# Reshaping an antibody interface on an Acinetobacter efflux pump protein

The starting design was an antibody Fv lying along a helix of its target, the RND efflux pump membrane fusion protein barrel-sandwich domain-containing protein from Acinetobacter. All structures and binding effects described here were computed, not measured.

Target: MIREQIENKQKQMGVLSQRRATTVRTKELYQEQYKLGTRTVVDLLNAEQAIHSAAQEIESARYDIYSAIVQYIQVTGRTRDIYALNSISIQGFEVQP

Starting design: VH: QVQLVQSGAEVKKPGSSVKVSCKASGYTFTGLIVNWVRQAPGQGLEWMGWIDTDTDVTYYNPKFKGRVTITADKSTSTAYMELSSLRSEDTAVYYCAREGKRTYAGYWGQGTTVTVSS VL: DIVMTQSPDSLAVSLGERATINCRSSQSLLTEFGVNFLEWYQQKPGQPPKLLIYKASLRASGVPDRFSGSGSGTDFTLTISSLQAEDVAVYYCFHDYTPLPTFGGGTKVEIK

This is the structural model for those sequences.
């Protein structure tokens, strides 16, 4: 239910972060190859678009995780866990039972 | 002249925790992935997890999930790996490694030996 | 998880001769960008690993020309064209195709 949604989004964020990082490294190679005349600007534009899309999806997933955590607190009746929202970190998105 | 300098060797008892630091210099710390890898004596390399220092997103090897916590302190340019509930099989050298411009792990710390014994 | 299988486990080669190390992945490492997310590392006793090859075939900065990588998809090869004394080490293949990267089991290279 809500817990499963949070776990799926956390996994998605890891996949997106890795994809963004690997695409940035690929773009760095493409930029050098472009300067040497062995790579097209189309390849650079495609890499930039993929980086941008991954970054946007990461931000969307963060919001979805935050929303799901708030819903979890509402469903379980744990209103004092609102004060622990500052411990709900973008860094790894820990959700305590 | 990227440098990753790790904290010193540690001797720990089973059931305790260890926290290894990895201080970065020679580059802008934020925006690059830092990995943690370990190597038991006479064995191969084993990836433990990573942190994206831009987004603070972490990813853990399921083998260690629940016992490993990876964090970063941007103000000191330092990444940390904490391993809890230590067992004798956790005796290993622990490395931090940062992604390179075009490579996954182009820069490595010197390693931190953690010995777990009673 | 992607399983990385190296062969052989150890290799003895005479100085100046060719050393060949193979790596097979359980699934393709060739990306939509036409590059393979495969790296080779060298590790000497008491030292951290050192990157040799990235993107299957590109030498890292400062790596001698005698090291070359080849292959694509699931089958990759590291070649040391003329073995030197300082090349005695354990060599690891590695992938960064998924969020959980994995190493091969390693290949120990020794002088015959």
């Amino acid at each position: 239910m809500i817990r499963e949604q949070i776990e799926n989004k956390q996994k998605q964020m890891g996949v997106l972060s890795q994809r963004r990082a690997t695409t940035v490294r690929t773009k760095e190679l493409y930029q050098e190859q472009y300067k040497l005349g062995t790579r097209t600007v189309v390849d650079l534009l495609n890499a930039e678009q993929a980086i941008h899309s991954a970054a946007q999806e990461i931000e969307s997933a963060r919001y979805d995780i935050y929303s799901a955590i708030v819903q979890y607190i509402q469903v379980t009746g744990r209103t004092r866990d609102i004060y622990a929202l500052n411990s709900i970190s973008i860094q790894g998105f820990e959700v305590q039972p | 002249q990227v440098q990753l300098v790790q904290s010193g060797a540690e001797v720990k008892k089973p059931g305790s925790s260890v926290k290894v630091s990895c201080k970065a210099s020679g580059y802008t710390f934020t925006g690059l992935i830092v990995n943690w890898v370990r190597q038991a004596p006479g064995q191969g390399l084993e990836w433990m997890g990573w942190i994206d220092t831009d987004t603070d997103v972490t990813y853990y090897n399921p083998k260690f999930k629940g016992r490993v916590t990876i964090t970063a302190d941007k103000s000191t340019s330092t990444a940390y790996m904490e391993l809890s509930s230590l067992r004798s099989e956790d005796t290993a050298v622990y490395y931090c490694a940062r992604e390179g411009k075009r490579t996954y792990a182009g820069y490595w710390g010197q390693g931190t030996t953690v010995t777990v014994s009673s | 998880d992607i399983v990385m299988t190296q062969s052989p486990d150890s290799l003895a080669v005479s100085l100046g001769e060719r050393a060949t190390i193979n790596c097979r992945s359980s699934q393709s490492l060739l990306t939509e960008f036409g590059v393979n997310f495969l790296e080779w590392y060298q590790q000497k006793p008491g030292q951290p690993p050192k990157l040799l090859i990235y993107k299957a075939s590109l030498r890292a900065s400062g790596v001698p020309d005698r090291f070359s990588g080849s292959g694509s998809g699931t089958d990759f090869t590291l070649t040391i064209s003329s073995l030197q004394a300082e090349d005695v080490a354990v060599y690891y293949c590695f992938h960064d195709y998924t969020p959980l990267p994995t190493f091969g089991g390693g290949t120990k290279v020794e002088i015959k």

Antibody residues carry H: (heavy) or L: (light), target residues have no prefix, and numbering is sequential along each chain.

CDR-H2 and CDR-L3 covered the stretch from Met13 to Gln18. Farther along, H:Glu99 and L:Asp96 formed salt bridges with Arg25, and CDR-H3 reached Glu28, Leu29 and Glu32. From CDR-L1, L:Phe33 nestled among Thr23, Thr26, Tyr30 and Ala47.

## Step 1: H:K101R/L:T98H

Computed binding went down sharply with H:K101R/L:T98H. H:Lys101 had rested against Glu28, while L:Thr98 grazed Gln18. The variant could not be placed reliably on the target, leaving no new contacts to interpret, and the starting design remained the running best.

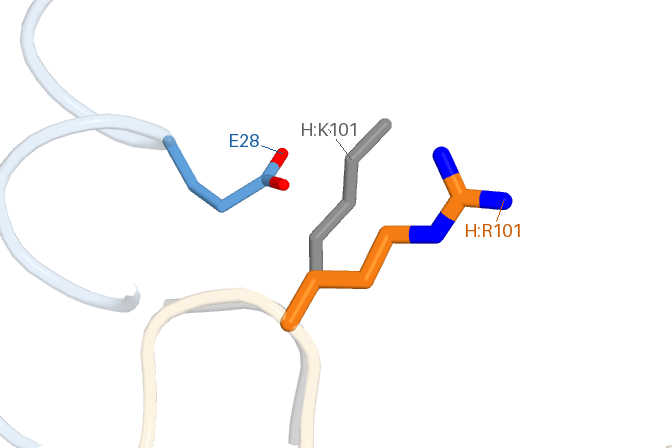
H:K101R beside Glu28, with the old side chain gray, the new one orange and the target blue. These views use one predicted model apiece and draw its polar contacts as dashes; the discussion ignores those that don't recur across predictions.

## Step 2: H:R102F/H:Y104A

The CDR-H3 pair H:R102F/H:Y104A was predicted to boost binding and became the running best. Phenylalanine kept the arginine's packing against Glu28, Leu29 and Glu32, while H:Lys101 took over the Glu32 salt bridge. H:Ala104, like the tyrosine, only brushed Arg25, but H:Thr103 gained a backbone hydrogen bond there. The loop may have gained a better partner for nonpolar Leu29 without sacrificing charge pairing, though neither change was isolated.

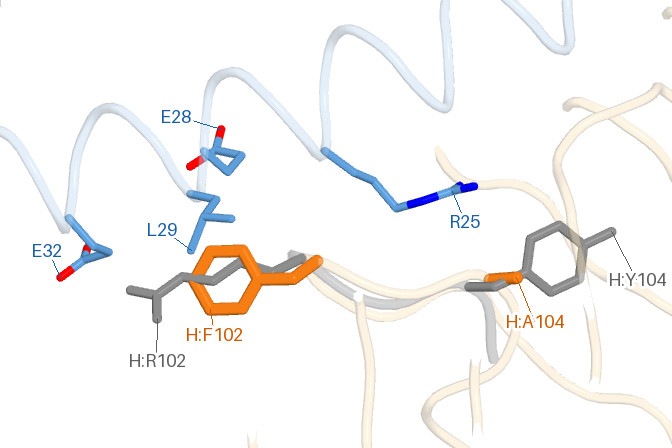
H:R102F/H:Y104A with Arg25, Glu28, Leu29 and Glu32.

## Step 3: H:D56S/L:L58M

Predicted affinity hardly moved with H:D56S/L:L58M, which was not kept. H:Asp56 had skimmed Gln91 and Gly92; serine skimmed only Gly92. Methionine loosened the leucine's contact with Leu29, perhaps offset by a new backbone hydrogen bond between L:Thr98 and Gln18.

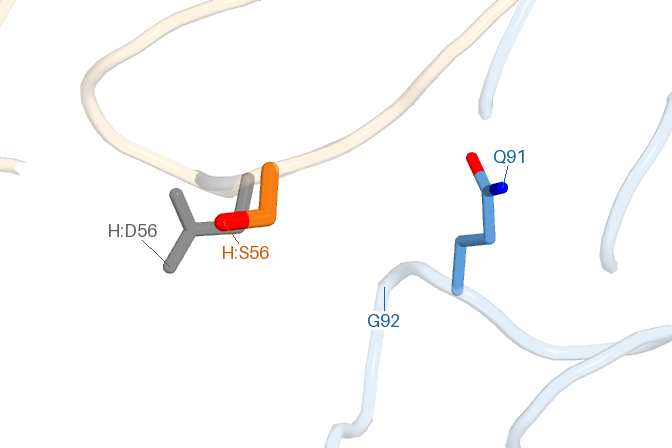
H:D56S near Gln91 and Gly92.

## Step 4: H:T103S/L:Y54R

H:T103S/L:Y54R gave far lower predicted affinity and was discarded. H:Thr103 had made a backbone hydrogen bond with Arg25, and framework residue L:Tyr54 had lightly touched Leu29. A charge beside that leucine may be unwelcome, but no dependable bound structure emerged to check this.

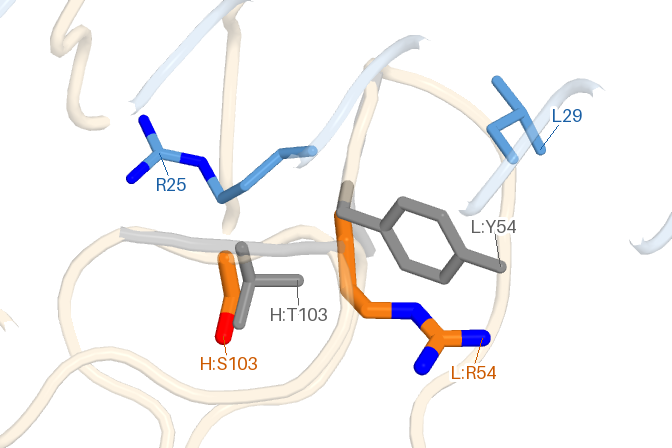
H:T103S/L:Y54R with Arg25 and Leu29.

## Step 5: L:F37L

With L:F37L, computed binding went up, and the change was carried forward. Leucine packed against Thr22 as phenylalanine had, while L:Val35 gained contact with Thr26 and L:Lys55 with Leu29. The smaller CDR-L1 side chain probably let the light chain settle closer to the helix.

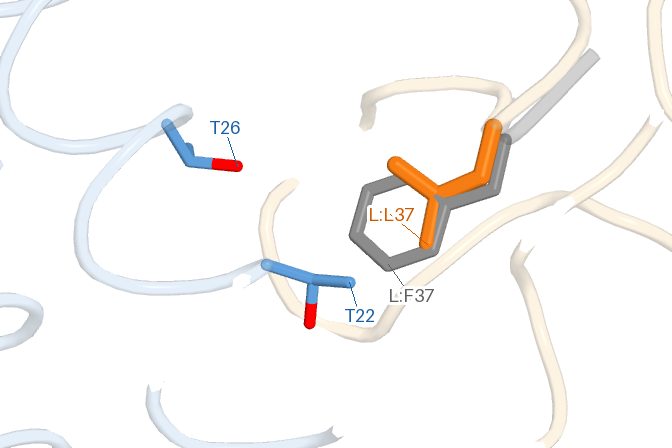
L:F37L beside Thr22 and Thr26.

## Step 6: H:T55A/H:V57L

In CDR-H2, H:T55A/H:V57L was predicted to diminish binding and was dropped. Alanine preserved the backbone hydrogen bond with Arg62, but leucine held only Met13, where valine had also covered Ser17. H:Trp50 left Gly14, and H:Thr103 lost its bond to Arg25. The fit seemed looser, though either change could have been responsible.

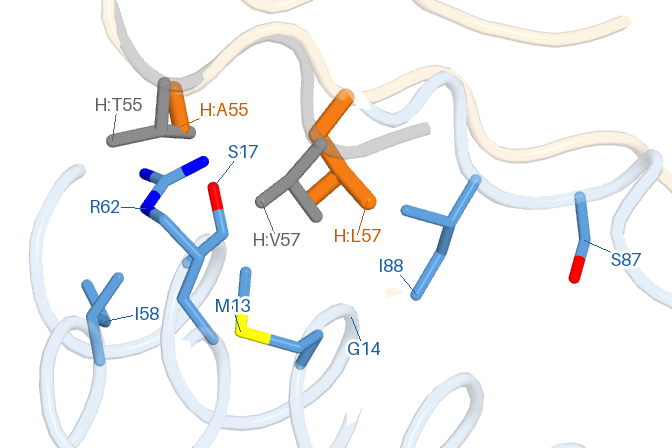
H:T55A/H:V57L with Met13, Gly14, Ser17, Ile58 and Arg62.

## Step 7: H:T55S/H:D56Q

H:T55S/H:D56Q left computed binding about level, so the running best stood. Serine retained the backbone bond with Arg62. Glutamine replaced a glancing contact at Gln91 with packing and a backbone-to-backbone hydrogen bond at Gly92, to no evident net benefit.

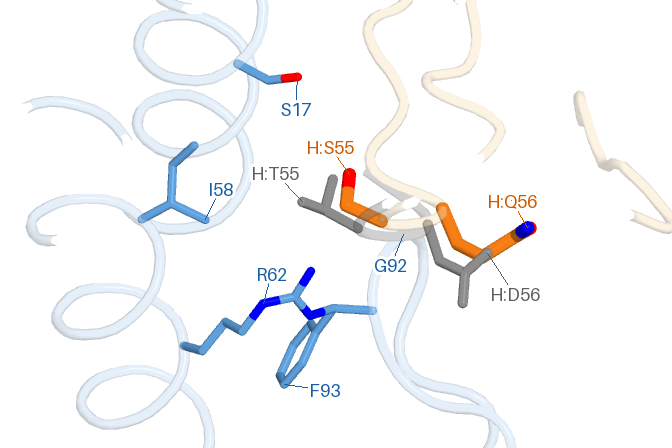
H:T55S/H:D56Q near Ile58, Arg62 and Gly92.

## Step 8: L:T98H

Predicted affinity was lower with L:T98H alone, and it was set aside. Threonine had grazed Gln18; histidine grazed Val15 instead. Packing of L:Pro99 on Val15 and H:Trp50 on Gly14 disappeared, as did the H:Thr103 bond to Arg25. In this setting, the bulkier ring apparently disturbed its neighbours while adding little itself.

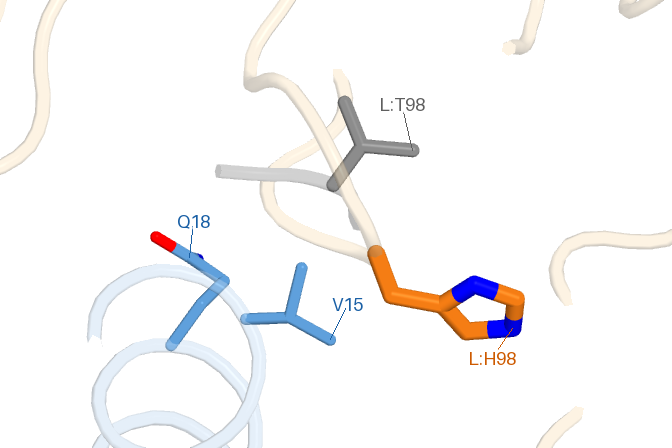
L:T98H beside Val15 and Gln18.

## Step 9: H:I33L/H:A104V

Computed binding went down after H:I33L/H:A104V, and neither change was kept. In CDR-H1, leucine matched isoleucine's contact with Ala21. Valine pressed against Arg25, which alanine had only brushed, and H:Glu99 also packed there. However, H:Thr103 lost its Arg25 bond and L:Val35 left Thr26, so the closer packing may have cost fit elsewhere.

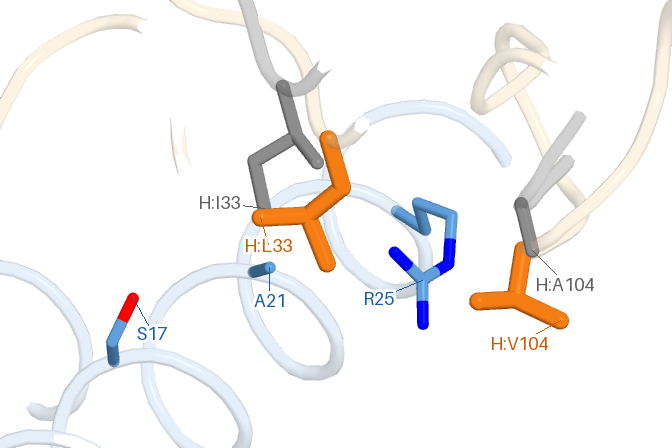
H:I33L/H:A104V with Ser17, Ala21 and Arg25.

## Step 10: H:K101R

By itself, H:K101R made little difference to predicted affinity and was not adopted. Lysine already lay against Glu28 and paired with Glu32. Arginine formed salt bridges with both glutamates but approached Lys35, whose positive charge may have cancelled the gain.

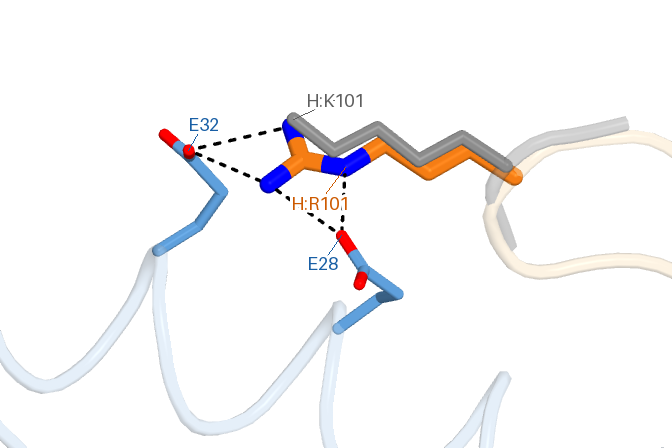
H:K101R with Glu28 and Glu32.

## Step 11: H:F102L/L:P99V

Computed binding held steady with H:F102L/L:P99V, leaving the running best in place. Leucine kept Glu28 and Leu29 but lost Glu32, and valine kept Val15 but lost Gly14 and Gln18. H:Tyr59 also left Gly14, and the H:Thr103 bond vanished. New salt bridges, H:Asp54 to Arg20 and H:Lys101 to Glu28, possibly compensated.

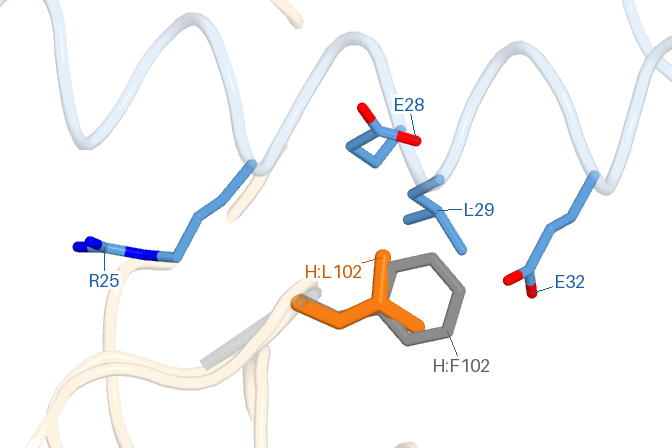
H:F102L with Arg25, Glu28, Leu29 and Glu32.

## Step 12: H:T55V/L:T98H

Predicted affinity was higher with H:T55V/L:T98H, which became the running best. Valine, bearing a methyl in place of threonine's hydroxyl, kept the Arg62 backbone bond and added packing against Arg20 and Ile58. Around it, H:Asp54 paired with Arg20, H:Trp50 hydrogen-bonded to Ser17, and H:Asp56 gained a backbone bond with Arg62. L:His98 merely skimmed Val15 and Gln18.

H:Trp50 lost Gly14, and the backbone bonds of H:Thr103 with Arg25 and L:Asp96 with Gln18 went too, so none appeared essential. Because histidine alone had lowered computed binding from the same parent in step 8, valine most likely drove the gain.

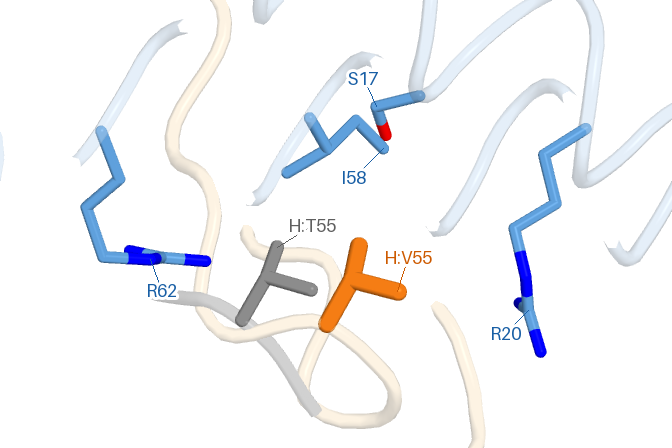
H:T55V among Ser17, Arg20, Ile58 and Arg62.

## Step 13: L:L100I

L:L100I was predicted to leave binding much as it was and was not retained. Both isomers scarcely reached Gln18 from CDR-L3, so branching seemed unimportant here. H:Thr58 lost a hydrogen bond to Gln91 without apparent cost.

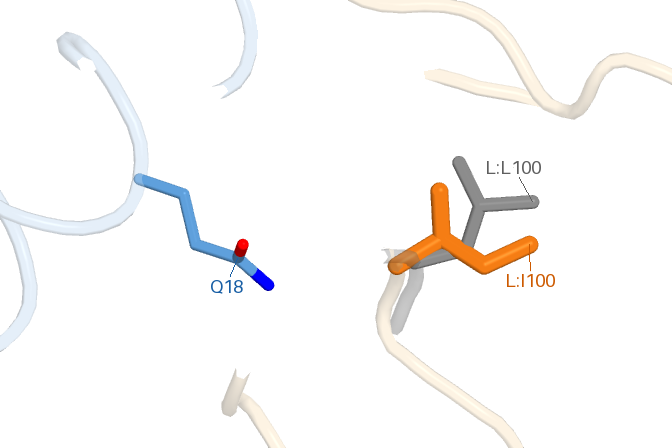
L:L100I near Gln18.

## Step 14: H:Y59F/L:L58F

With H:Y59F/L:L58F, predicted affinity stayed similar, and the running best was unchanged. H:Phe59 kept the tyrosine's contacts with Gly14 and Gln18 and added Val15, suggesting the hydroxyl was dispensable. L:Phe58 covered Leu29 as leucine had, and L:Asp96 picked up Thr22.

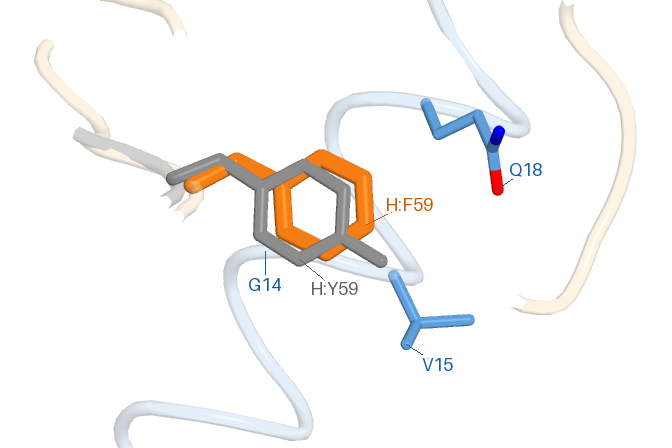
H:Y59F with Gly14, Val15 and Gln18.

## Step 15: L:F33M

L:F33M barely altered computed binding and was passed over. Methionine gave up Thr23, Asn46 and Ala50 but retained Thr26, Tyr30 and Ala47, along with the backbone bond to Tyr30. A flexible hydrophobic side chain covering that core apparently sufficed.

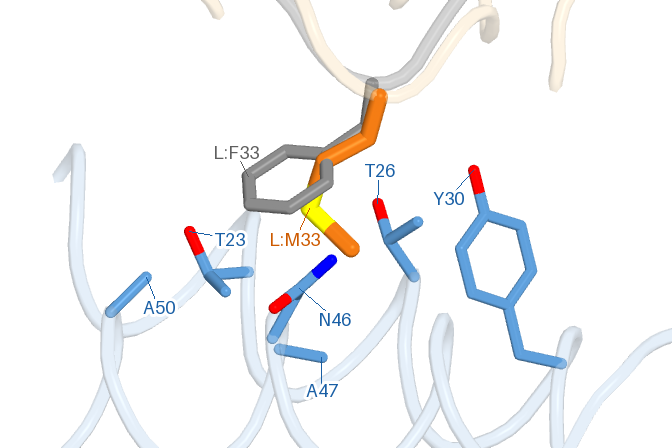
L:F33M among Thr23, Thr26, Tyr30, Asn46, Ala47 and Ala50.

## Step 16: H:F102M/L:H98T

No clear shift in predicted affinity followed H:F102M/L:H98T, so it was not kept. Methionine covered the same residues as phenylalanine and added a backbone bond with Glu28. The restored threonine grazed Gln18, and L:Asp96 recovered its backbone bond there. H:Ile33 regained Ala21, while H:Trp50 regained Gly14 but lost its Ser17 bond and Gln18 packing, seemingly an even trade.

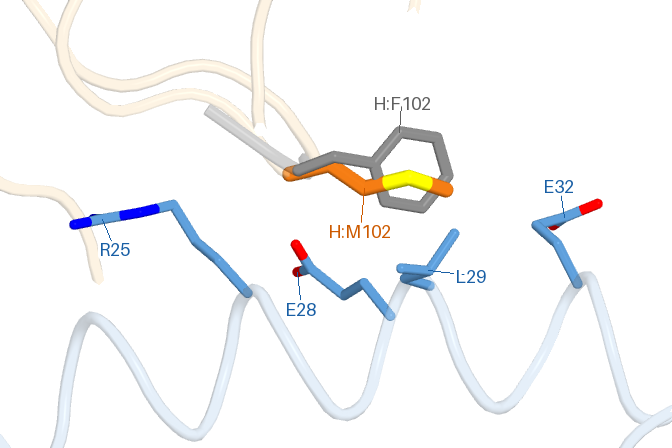
H:F102M with Arg25, Glu28, Leu29 and Glu32.

## Step 17: H:V55F/H:F102I

H:V55F/H:F102I was predicted to diminish binding and was rejected. H:Phe55 kept valine's contacts and reached the target's Ala55, while H:Ile102 lost Glu32. The hydrogen bonds from H:Trp50 to Ser17, H:Asp56 to Arg62 and H:Thr58 to Gln91 disappeared. The large ring may have crowded CDR-H2, although isoleucine could also have contributed.

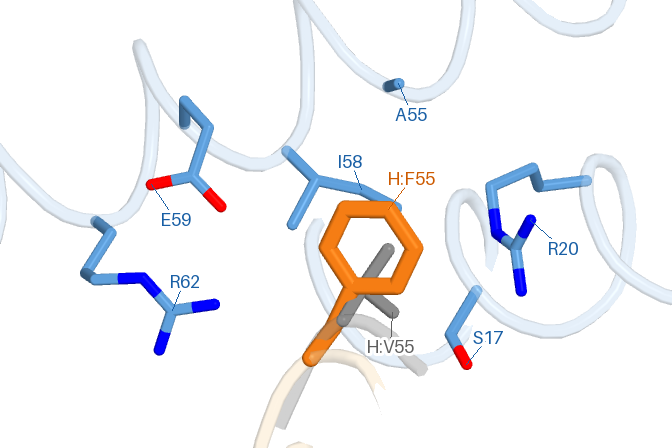
H:V55F with Ser17, Arg20, Ala55, Ile58 and Arg62.

## The final design and what the target wants

The best design came from step 12 and carried H:T55V/H:R102F/H:Y104A/L:F37L/L:T98H. Its predicted affinity was far higher than at the start, with moderate confidence in the modelled interface.

Final design: VH: QVQLVQSGAEVKKPGSSVKVSCKASGYTFTGLIVNWVRQAPGQGLEWMGWIDTDVDVTYYNPKFKGRVTITADKSTSTAYMELSSLRSEDTAVYYCAREGKFTAAGYWGQGTTVTVSS VL: DIVMTQSPDSLAVSLGERATINCRSSQSLLTEFGVNLLEWYQQKPGQPPKLLIYKASLRASGVPDRFSGSGSGTDFTLTISSLQAEDVAVYYCFHDYHPLPTFGGGTKVEIK

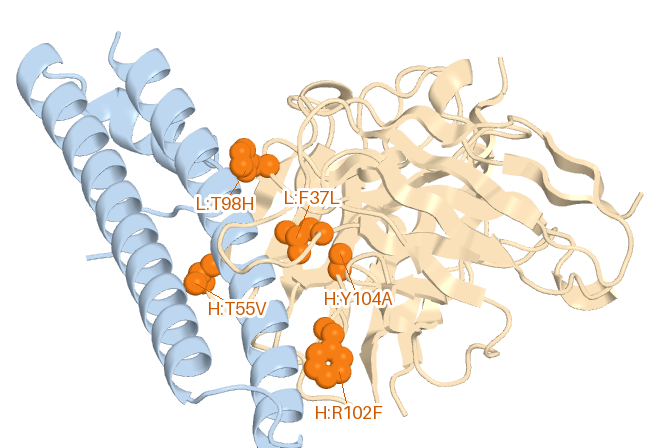
The final complex, with the target pale blue, the binder pale orange and side chains that differ from the start as orange spheres.

The predictions favored moderately sized hydrophobic side chains set among complementary charges: valine at H:55 against Arg20 and Ile58, leucine at L:37 against Thr22, and phenylalanine at H:102 over Leu29, together with a small residue at H:104. Leucine and methionine were tolerated at H:102 in paired changes, and either phenylalanine or methionine served at L:33 beside Tyr30.

The polar contacts came from acidic H:Glu99 and L:Asp96 at Arg25, H:Asp54 at Arg20, and a basic residue at H:101 facing Glu28 and Glu32. H:Trp50 and H:Asp52 bonded to Ser17, and CDR-L3 to Gln18. Most of these residues were never varied, so their importance is inferred from contacts.

The predictions argued for caution with extra bulk at H:55, H:57 and H:104, and with arginine at L:54, though each appeared only alongside another change. Extra contacts at Gly92 brought no net gain, whereas every favored step also drew neighbouring residues into new contacts with the target.